The target was an HTH gntR-type domain-containing protein.

Target sequence: MALTDTPSQSLVERIVDRLRKRIVNGELPGGSALRQDHVAKEFGASHVPVREAFQRLQAIGLVTILQRRGVRVTALDRAAIKETAEMRSVLEPLALRHAAPHLHAEHFDAIESAHAACDAADSLASWDAANHAFHHALVRHCAMPRLLATLDVLQLTSSRFVLAVGRARGWQSRSNHDHQLIIDALKGHDVERAAQLLSRHIGTMERVGFPVS

Starting minibinder sequence: SDEEILERARRRAEALLENRGDDYWRRFFAALDAVEREVEARGQSPESDRLYEEAVDILVEALEEIIRDIAAAQ

The predicted pose of the binder on its target:
């Protein structure tokens, strides 16, 4: 999923979106300083919208605002990744169970298109974006906005990690048979099996990214 | 049978270790896909879930060895 600026976006939203992309893709590595005056200059903005953008980024766990007016990109550690996967393994299946009764042909078209984009991906970044779109398409109709907001934050952390691992280890295209198993279970009206397979998929991908340590 | 699935996983892990070419991620996920299909054919149960985890452990151990070797060579 590509992030886009629209004419209706506020300046704060544009700053948040741009910085979020740079943090997630590693252009702004964990622990690095974010200076309010440098960001303001980059966006042609006063310090007020920049400070508000930093507060929003902190609320989603991407930056840490220090008492002495320093802002740093939050470090990504192994415990946070494991916790994130554990939370996703419970919360995404919950959302899927609530979404599944509302999935119709057009919704399956979106799910299958995202899966196909994962199979067709020629980079880790494009695979991660397609994978995020796949997970989002599974659950978006659950009518649980607090849960969806929480899942969005958790998926940002997962993307940060997947992209960091790919930079360290390299990327090669792969089959996404685990996605197809989930889709087949949903088409067969076996929501509990789909939920189990989704949980298993999330847990397996965490293990592959963090082989025993 | 469960033992046949685990033995195939071990053979797949051995094959990964014997051919450590640049496509090892692709071969690893092909092996994982095969395990997923074999376990799915056994039907859903706590035993099949345990079997999946055990087979994946075998494959991941091979992947870890490959990654360690690549890191040591750099």
């Amino acid at each position: 999923m590509a992030l886009t600026d629209t004419p209706s976006q506020s300046l704060v939203e544009r700053i948040v979106d741009r910085l979020r992309k740079r943090i997630v893709n590693g252009e702004l590595p964990g622990g690095s300083a974010l200076r309010q005056d440098h960001v303001a200059k980059e966006f042609g903005a006063s310090h007020v919208p920049v400070r508000e953008a930093f507060q929003r980024l902190q609320a989603i766990g991407l930056v840490t605002i220090l008492q002495r007016r320093g802002v740093r990109v939050t470090a990504l550690d192994r415990a946070a990744i494991k916790e994130t996967a554990e939370m996703r393994s419970v919360l995404e299946p919950l959302a899927l169970r609530h979404a599944a009764p509302h999935l119709h042909a057009e919704h399956f078209d979106a799910i299958e298109s995202a899966h196909a984009a994962c199979d067709a991906a020629d980079s880790l970044a494009s695979w991660d974006a397609a994978n995020h779109a796949f997970h989002h398409a599974l659950v978006r109709h659950c009518a649980m906005p607090r849960l969806l907001a929480t899942l969005d934050v958790l998926q940002l952390t997962s993307s940060r990690f997947v992209l960091a691992v790919g930079r360290a280890r390299g990327w090669q295209s792969r089959s996404n048979h685990d996605h197809q198993l989930i889709i087949d279970a949903l088409k067969g009206h076996d929501v509990e099996r789909a939920a189990q397979l989704l949980s298993r998929h999330i847990g397996t991908m965490e293990r592959v990214g963090f082989p025993v340590s | 049978s469960d033992e046949e699935i685990l033995e195939r996983a071990r053979r797949r892990a051995e094959a990964l270790l014997e051919n450590r070419g640049d496509d090892y991620w692709r071969r690893f996920f092909a092996a994982l896909d095969a395990v997923e299909r074999e376990v799915e054919a056994r039907g859903q149960s706590p035993e099949s879930d345990r079997l999946y985890e055990e087979a994946v452990d075998i494959l991941v151990e091979a992947l870890e060895e490959i990654i360690r070797d690549i890191a040591a060579a750099q």

Every structure and outcome described here came from a computational model, and none was measured in a laboratory.

Trial 1 made three swaps in the binder, Gln44→Glu, Val56→Met and Ile67→Leu, and per the model they probably lowered affinity. Gln44, in a loop, had rested against the target's Arg193. In helix 3, Val56 had only grazed target Arg207, and Ile67 target Arg169 and Pro211. The variant could not be placed reliably, so no new contacts explained the loss, and the starting design remained the running best.

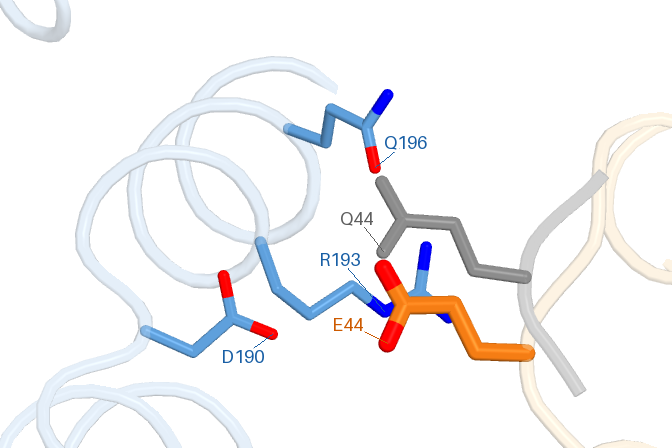
Gln44→Glu beside target Asp190, Arg193 and Gln196, with the old side chain in gray, the new one in orange and target residues in blue. In every panel, a dashed line is a polar contact in that particular model; the description keeps to bonds found in a majority of the models.

Trial 2 tested Asp57→Ser, for which the computed binding was essentially unaltered. The helix 3 aspartate had formed a salt bridge with target Arg207, and serine made a hydrogen bond to the same residue. A charge seemed dispensable here, perhaps because the binder's Glu53 also paired with that arginine. The swap was not kept.

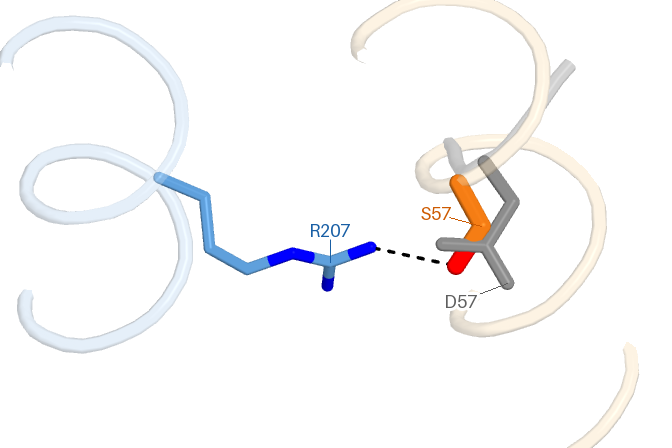
Asp57→Ser beside target Arg207.

Trial 3, Asp22→Glu, was worth a look because it greatly impaired predicted binding. This loop residue had been linked to target Gln172 by a backbone hydrogen bond, and the variant had no dependable pose. Glutamate keeps the charge and adds only a methylene group, so the contact alone did not explain the result. Possibly the shorter aspartate helped shape the turn into helix 2. Asp22 stayed.

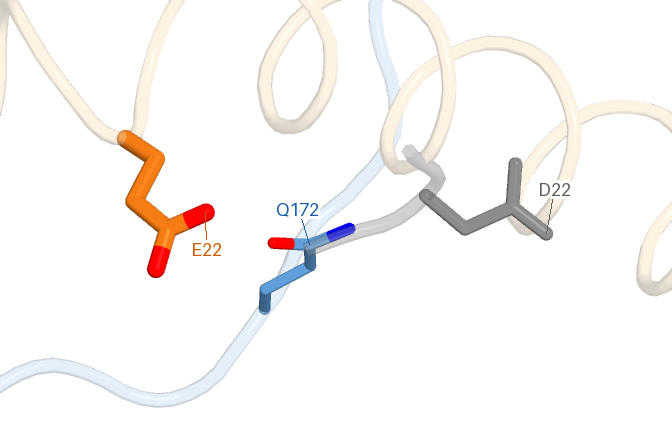
Asp22→Glu near target Gln172, with the variant laid onto the earlier design's pose.

What happened in trial 4, with Phe29→Ile, Val56→Phe and Ile67→Ser, was that predicted binding went far down. Phe29 in helix 2 had lain against the target's Arg174, Met205 and Val208, whereas the other two positions had made only glancing contact. Isoleucine may have covered that largely nonpolar patch less well than a broad ring, but with three swaps and no trustworthy pose the cause stayed open. All three were dropped.

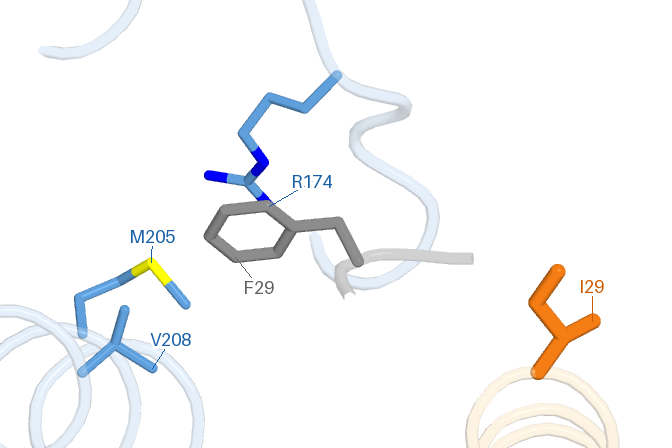
Phe29→Ile among target Arg174, Met205 and Val208, with the variant laid onto the earlier design's pose.

For the Val60→Ile variant of trial 5, predicted affinity rose relative to the running best. Valine at this helix 3 position had made no lasting contact, while isoleucine reached the target's Arg207 and Pro211. The extra carbon probably closed a small gap beside the proline ring and the arginine's aliphatic stem. This variant became the running best.

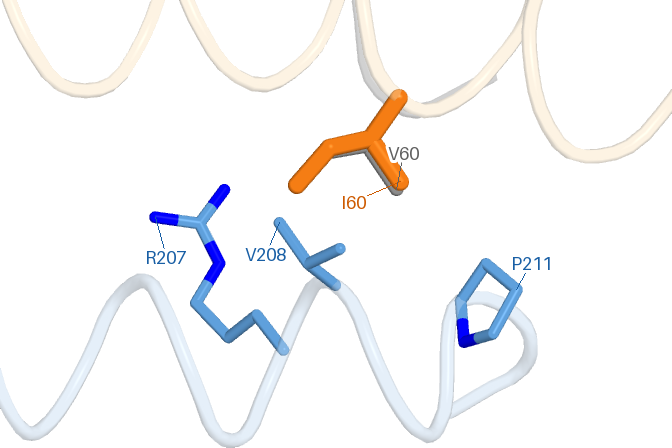
Val60→Ile with target Arg207, Val208 and Pro211.

In trial 6, Trp25→Tyr, Glu36→Ser and Glu40→Asp, all in helix 2, pushed predicted binding sharply upward. Trp25 had leaned on target Arg169 and Val208 and hydrogen-bonded to the Arg169 backbone, whereas tyrosine lay against target Gln172 and Arg174. Glu36 had hydrogen-bonded to the backbone of target Asp178 at the price of bringing two negative charges together, and serine only brushed that area. Glu40 had touched target Leu181 and paired with Arg193, while aspartate paired with both Arg193 and Arg200.

Relief of repulsion and better charge pairing were both plausible reasons, though no swap was tested alone. All three were carried forward.

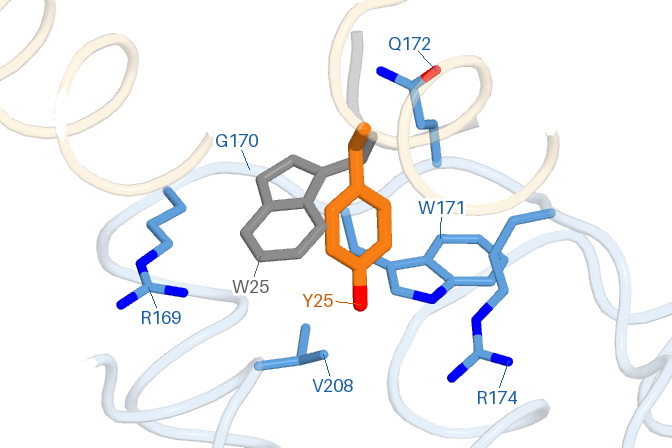
Trp25→Tyr with target Arg169, Trp171, Gln172, Arg174 and Val208.

Trial 7 combined Tyr25→Asn, Phe29→Glu and Asp57→Glu, which per the model probably lowered affinity by a wide margin. Asn25 scarcely reached target Trp171 and Gln172. Glu29 still met target Arg174 but gave up Met205 and Val208, while Glu57 preserved the salt bridge to target Arg207. The binder shifted, and its Asp22 lost the bond to target Gln172. Replacing two aromatic rings with polar groups was the likeliest cause, and the set was discarded.

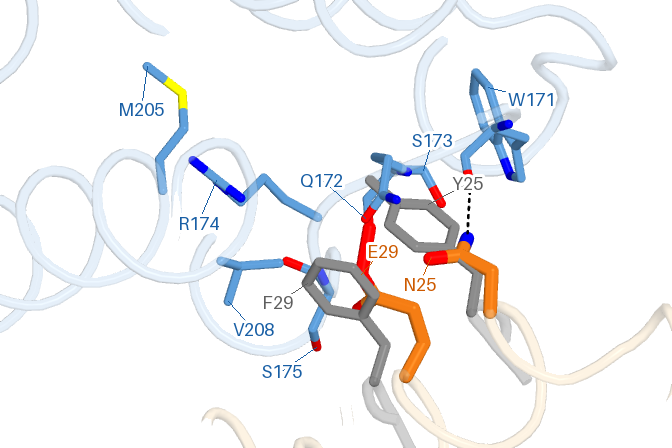
Phe29→Glu and Tyr25→Asn with target Trp171, Gln172, Arg174, Met205 and Val208.

Trial 8 brought Phe29→Gln, Asp40→Phe and Val56→Trp, and the computed result was much weaker binding. The swaps removed the ring that had covered target Met205 and Val208, took away the acid paired with target Arg193 and Arg200, and added bulk near target Thr204 and Arg207. Any of these could have hurt, and the model offered no reliable arrangement to distinguish them. The running best stood.

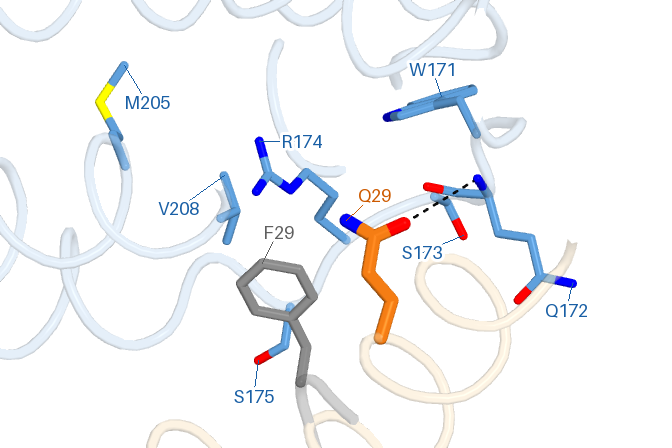
Phe29→Gln with target residues including Arg174, Met205 and Val208.

Trial 9, with Asp40→Trp, Gln44→His and Val56→Trp, merited attention because it severely impaired modelled binding. Asp40's salt bridges were again forfeited, and Gln44 had been lying against target Arg193 and Gln196. The new pose was uncertain. This trial and the previous one shared an aromatic residue at position 40 and tryptophan at 56, which cast suspicion on both without separating them. Nothing was kept.

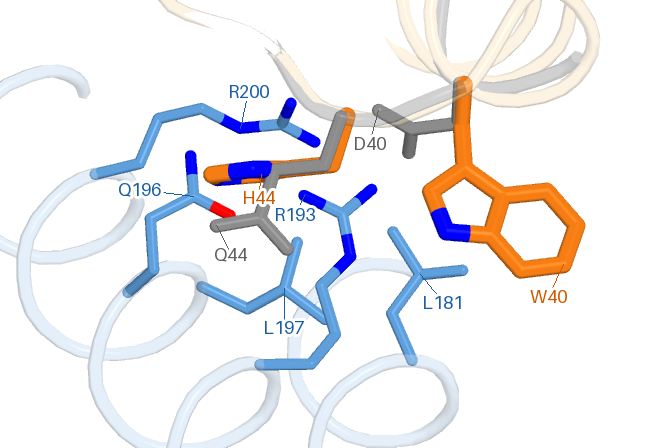
Gln44→His and Asp40→Trp near target Leu181, Arg193, Gln196 and Arg200, with the variant laid onto the earlier design's pose.

With Val39→Ala and Ile70→Arg in trial 10, predicted binding more or less stayed put. Position 39 in helix 2 went from no consistent contact to skimming target Arg193 and Arg200, and position 70 in helix 3 held no steady contact with either side chain. The binder's Ser36 gained a hydrogen bond to target Asp178 while its Asp40 lost the bridge to target Arg200, among small changes that may have cancelled. Neither swap was adopted.

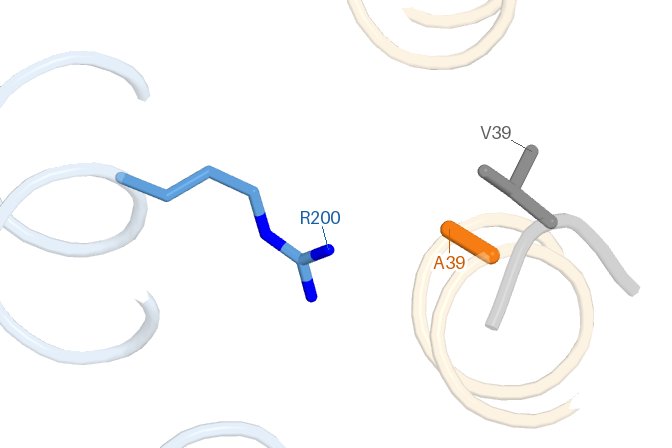
Val39→Ala beside target Arg200.

For the Val56→Ser variant of trial 11, expected affinity fell far below that of the running best. Valine had hardly touched target Thr204 and Arg207, and serine actually added a hydrogen bond to Arg207. Despite some other gains, however, the binder's Phe29, Leu32 and Asp33 lost contacts with target Val208, Thr204 and Ser175, respectively. The compact, nonpolar valine may therefore have helped seat helix 2, a role its own contacts did not reveal. It was retained.

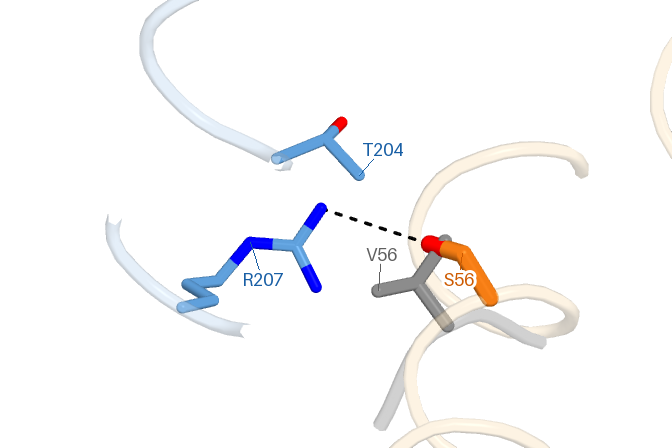
Val56→Ser with target Thr204 and Arg207.

In trial 12, Asp57→Ser and Ile70→Arg moved predicted binding basically nowhere. Serine once more replaced the salt bridge to target Arg207 with a hydrogen bond, and Arg70 found no stable partner. Both positions appeared tolerant of these swaps, as before, and the running best was unchanged.

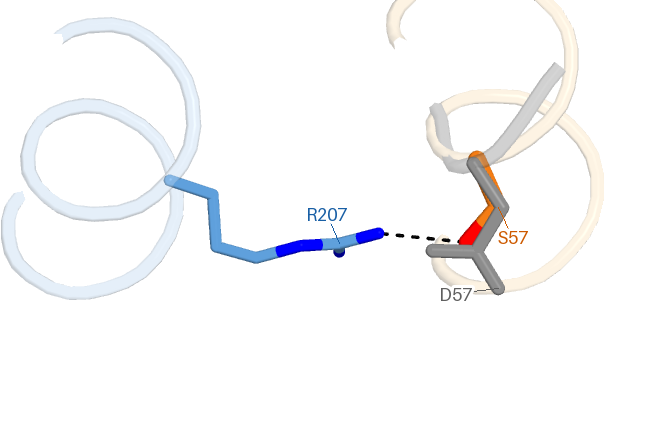
Asp57→Ser next to target Arg207.

Trial 13 paired Gln44→Thr with Ile67→Asp, and per the model affinity probably dropped. The shorter threonine kept contact with target Arg193 but no longer reached Gln196. Asp67 turned a packing contact with target Arg169 into a salt bridge, and the binder's Tyr25 moved from target Arg174 toward Arg169 and Val208. A new charge pair was evidently no guarantee of a net gain, although the loss could not be assigned to either swap. The pair was set aside.

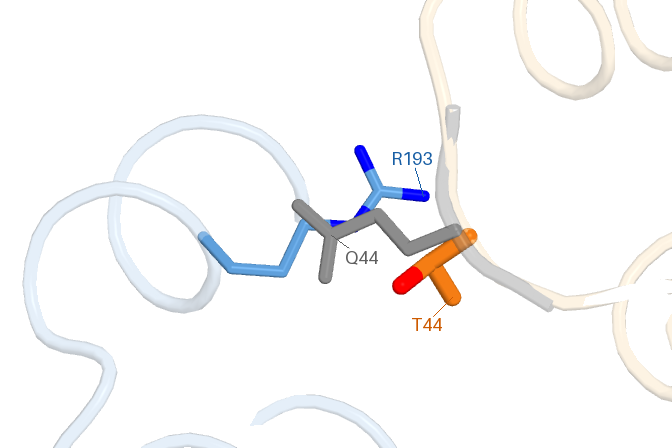
Gln44→Thr beside target Arg193, with the old binder laid onto the new pose.

Trial 14 paired Tyr24→Trp with Ile67→Asp, and the computation gave tighter binding. Tyr24 in helix 2 had only skirted target Arg169, whereas tryptophan settled against it. Asp67 again bridged to that arginine and also touched target Pro211, while the binder's Tyr25 gained target Arg169 and Trp171 in place of Arg174.

Aromatic faces and a carboxylate suit arginine's flat, positive head group, which may explain the gain. Since Asp67 appeared in trial 13 too, the difference lay in adding Trp24, keeping Gln44, or both. The two swaps entered the running best.

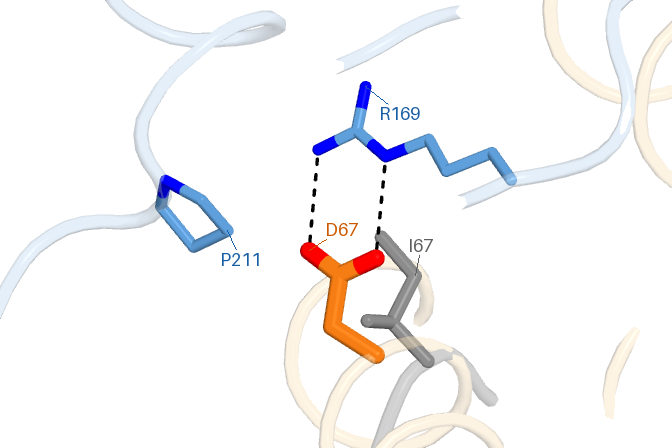
Ile67→Asp with target Arg169 and Pro211.

Trial 15, comprising Leu32→Val, Tyr52→Arg and Glu64→Asn, was instructive because it greatly weakened predicted binding. In helix 3, Arg52 preserved tyrosine's contact with target Arg200 and hydrogen bond to Thr204, and it added a bridge to target Asp178, but it also set a positive charge beside Arg200. Asn64 let go of target Pro211, while Val32 in helix 2 came to rest on target Val208. The binder shifted and lost backbone hydrogen bonds involving target Gln172 and His177. Repulsion and displacement may have outweighed the new contacts, and the swaps were rejected.

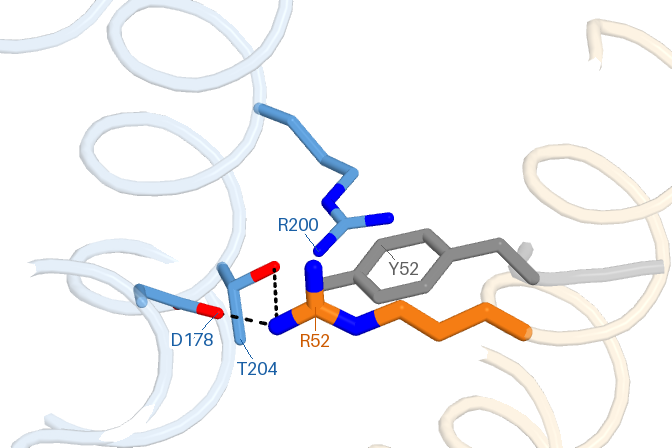
Tyr52→Arg among target Asp178, Arg200 and Thr204.

What happened with Ile60→Tyr in trial 16 was that modelled binding went steeply down. Tyrosine kept isoleucine's contacts with target Arg207 and Val208 and added a hydrogen bond to the backbone of target Thr204. Yet the binder's Phe28 lost target Val208, its Glu53 lost the bridge to Arg207, and its Ile70 lost a contact it had acquired with Arg169. The ring was probably too large for a space that isoleucine filled better than valine had. Ile60 stayed.

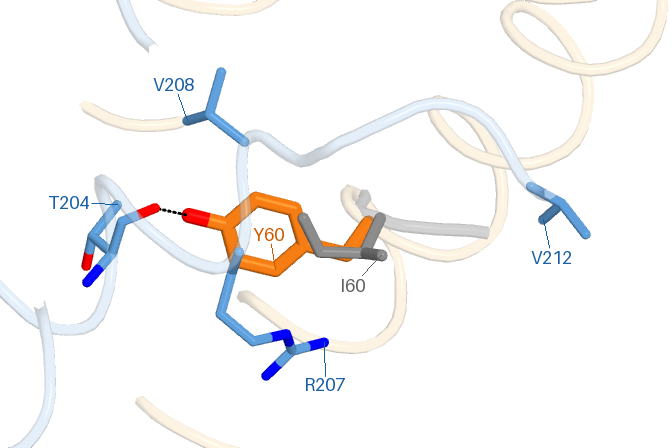
Ile60→Tyr with target Thr204, Arg207, Val208 and Val212.

For the trial 17 variant, carrying Glu53→Gln and Asp57→Lys, predicted affinity stayed about level with the running best. Both helix 3 salt bridges to target Arg207 disappeared, leaving a hydrogen bond from Gln53 and a faint touch from Lys57. The bridges thus seemed to contribute little even together, perhaps because water competed for these charges. The swaps were not carried forward.

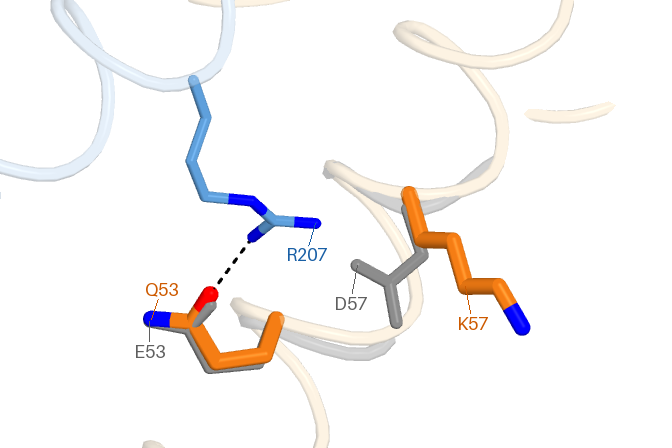
Glu53→Gln and Asp57→Lys beside target Arg207.

In trial 18, Asp23→Ser and Arg26→Met pushed predicted binding far downward. Loop position 23 stayed at the fringe of the interface. In helix 2, Arg26's backbone hydrogen bond with target Gln172 gave way to methionine lying against target Trp171 and Gln172, and the binder's Tyr25 also lost its contact with Gln172. The swaps may have disturbed how the start of helix 2 met this target loop, and neither was kept.

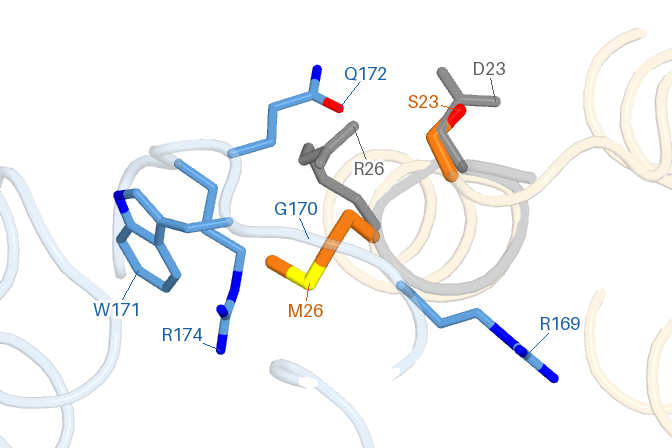
Arg26→Met and Asp23→Ser near target Arg169, Trp171 and Gln172, with the old binder laid onto the new pose.

The best design overall came from trial 14 and carried Tyr24→Trp, Trp25→Tyr, Glu36→Ser, Glu40→Asp, Val60→Ile and Ile67→Asp. It was predicted to bind far better than the starting design, with a confidently modelled interface.

Final sequence: SDEEILERARRRAEALLENRGDDWYRRFFAALDAVSREVDARGQSPESDRLYEEAVDILIEALEEIDRDIAAAQ

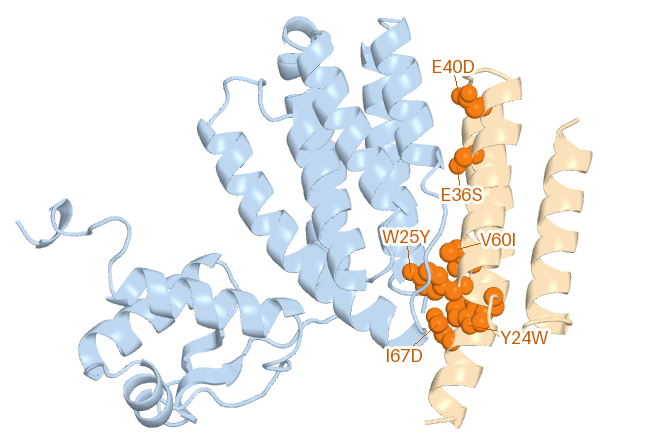
The whole final complex, with the target in pale blue, the binder in pale orange and the side chains that differ from the start as orange spheres.

The predictions favored a binder with aromatic residues early in helix 2: Trp24 and Tyr25 around target Arg169 and the adjoining loop, Phe28 on target Val208, and Phe29 across target Arg174, Met205 and Val208. Binder Asp22 and Arg26 supplied backbone hydrogen bonds with target Gln172. Farther along, the preferred design had a small neutral residue at 36 beside target Asp178, an acid at 40 facing target Arg193, and glutamine at 44. On helix 3, the predictions favored Tyr52 against target Arg200 and Thr204, compact nonpolar side chains in Val56 and Ile60, and, in company with Trp24, an acid at 67 for target Arg169.

The acids at binder positions 53 and 57 appeared replaceable. The single swaps to avoid were glutamate at 22, serine at 56 and tyrosine at 60, and combinations that removed the ring at 29 or put bulk at 40 or 56 also fared poorly. An added hydrogen bond or salt bridge often failed to improve predicted binding when the surrounding contacts were disturbed.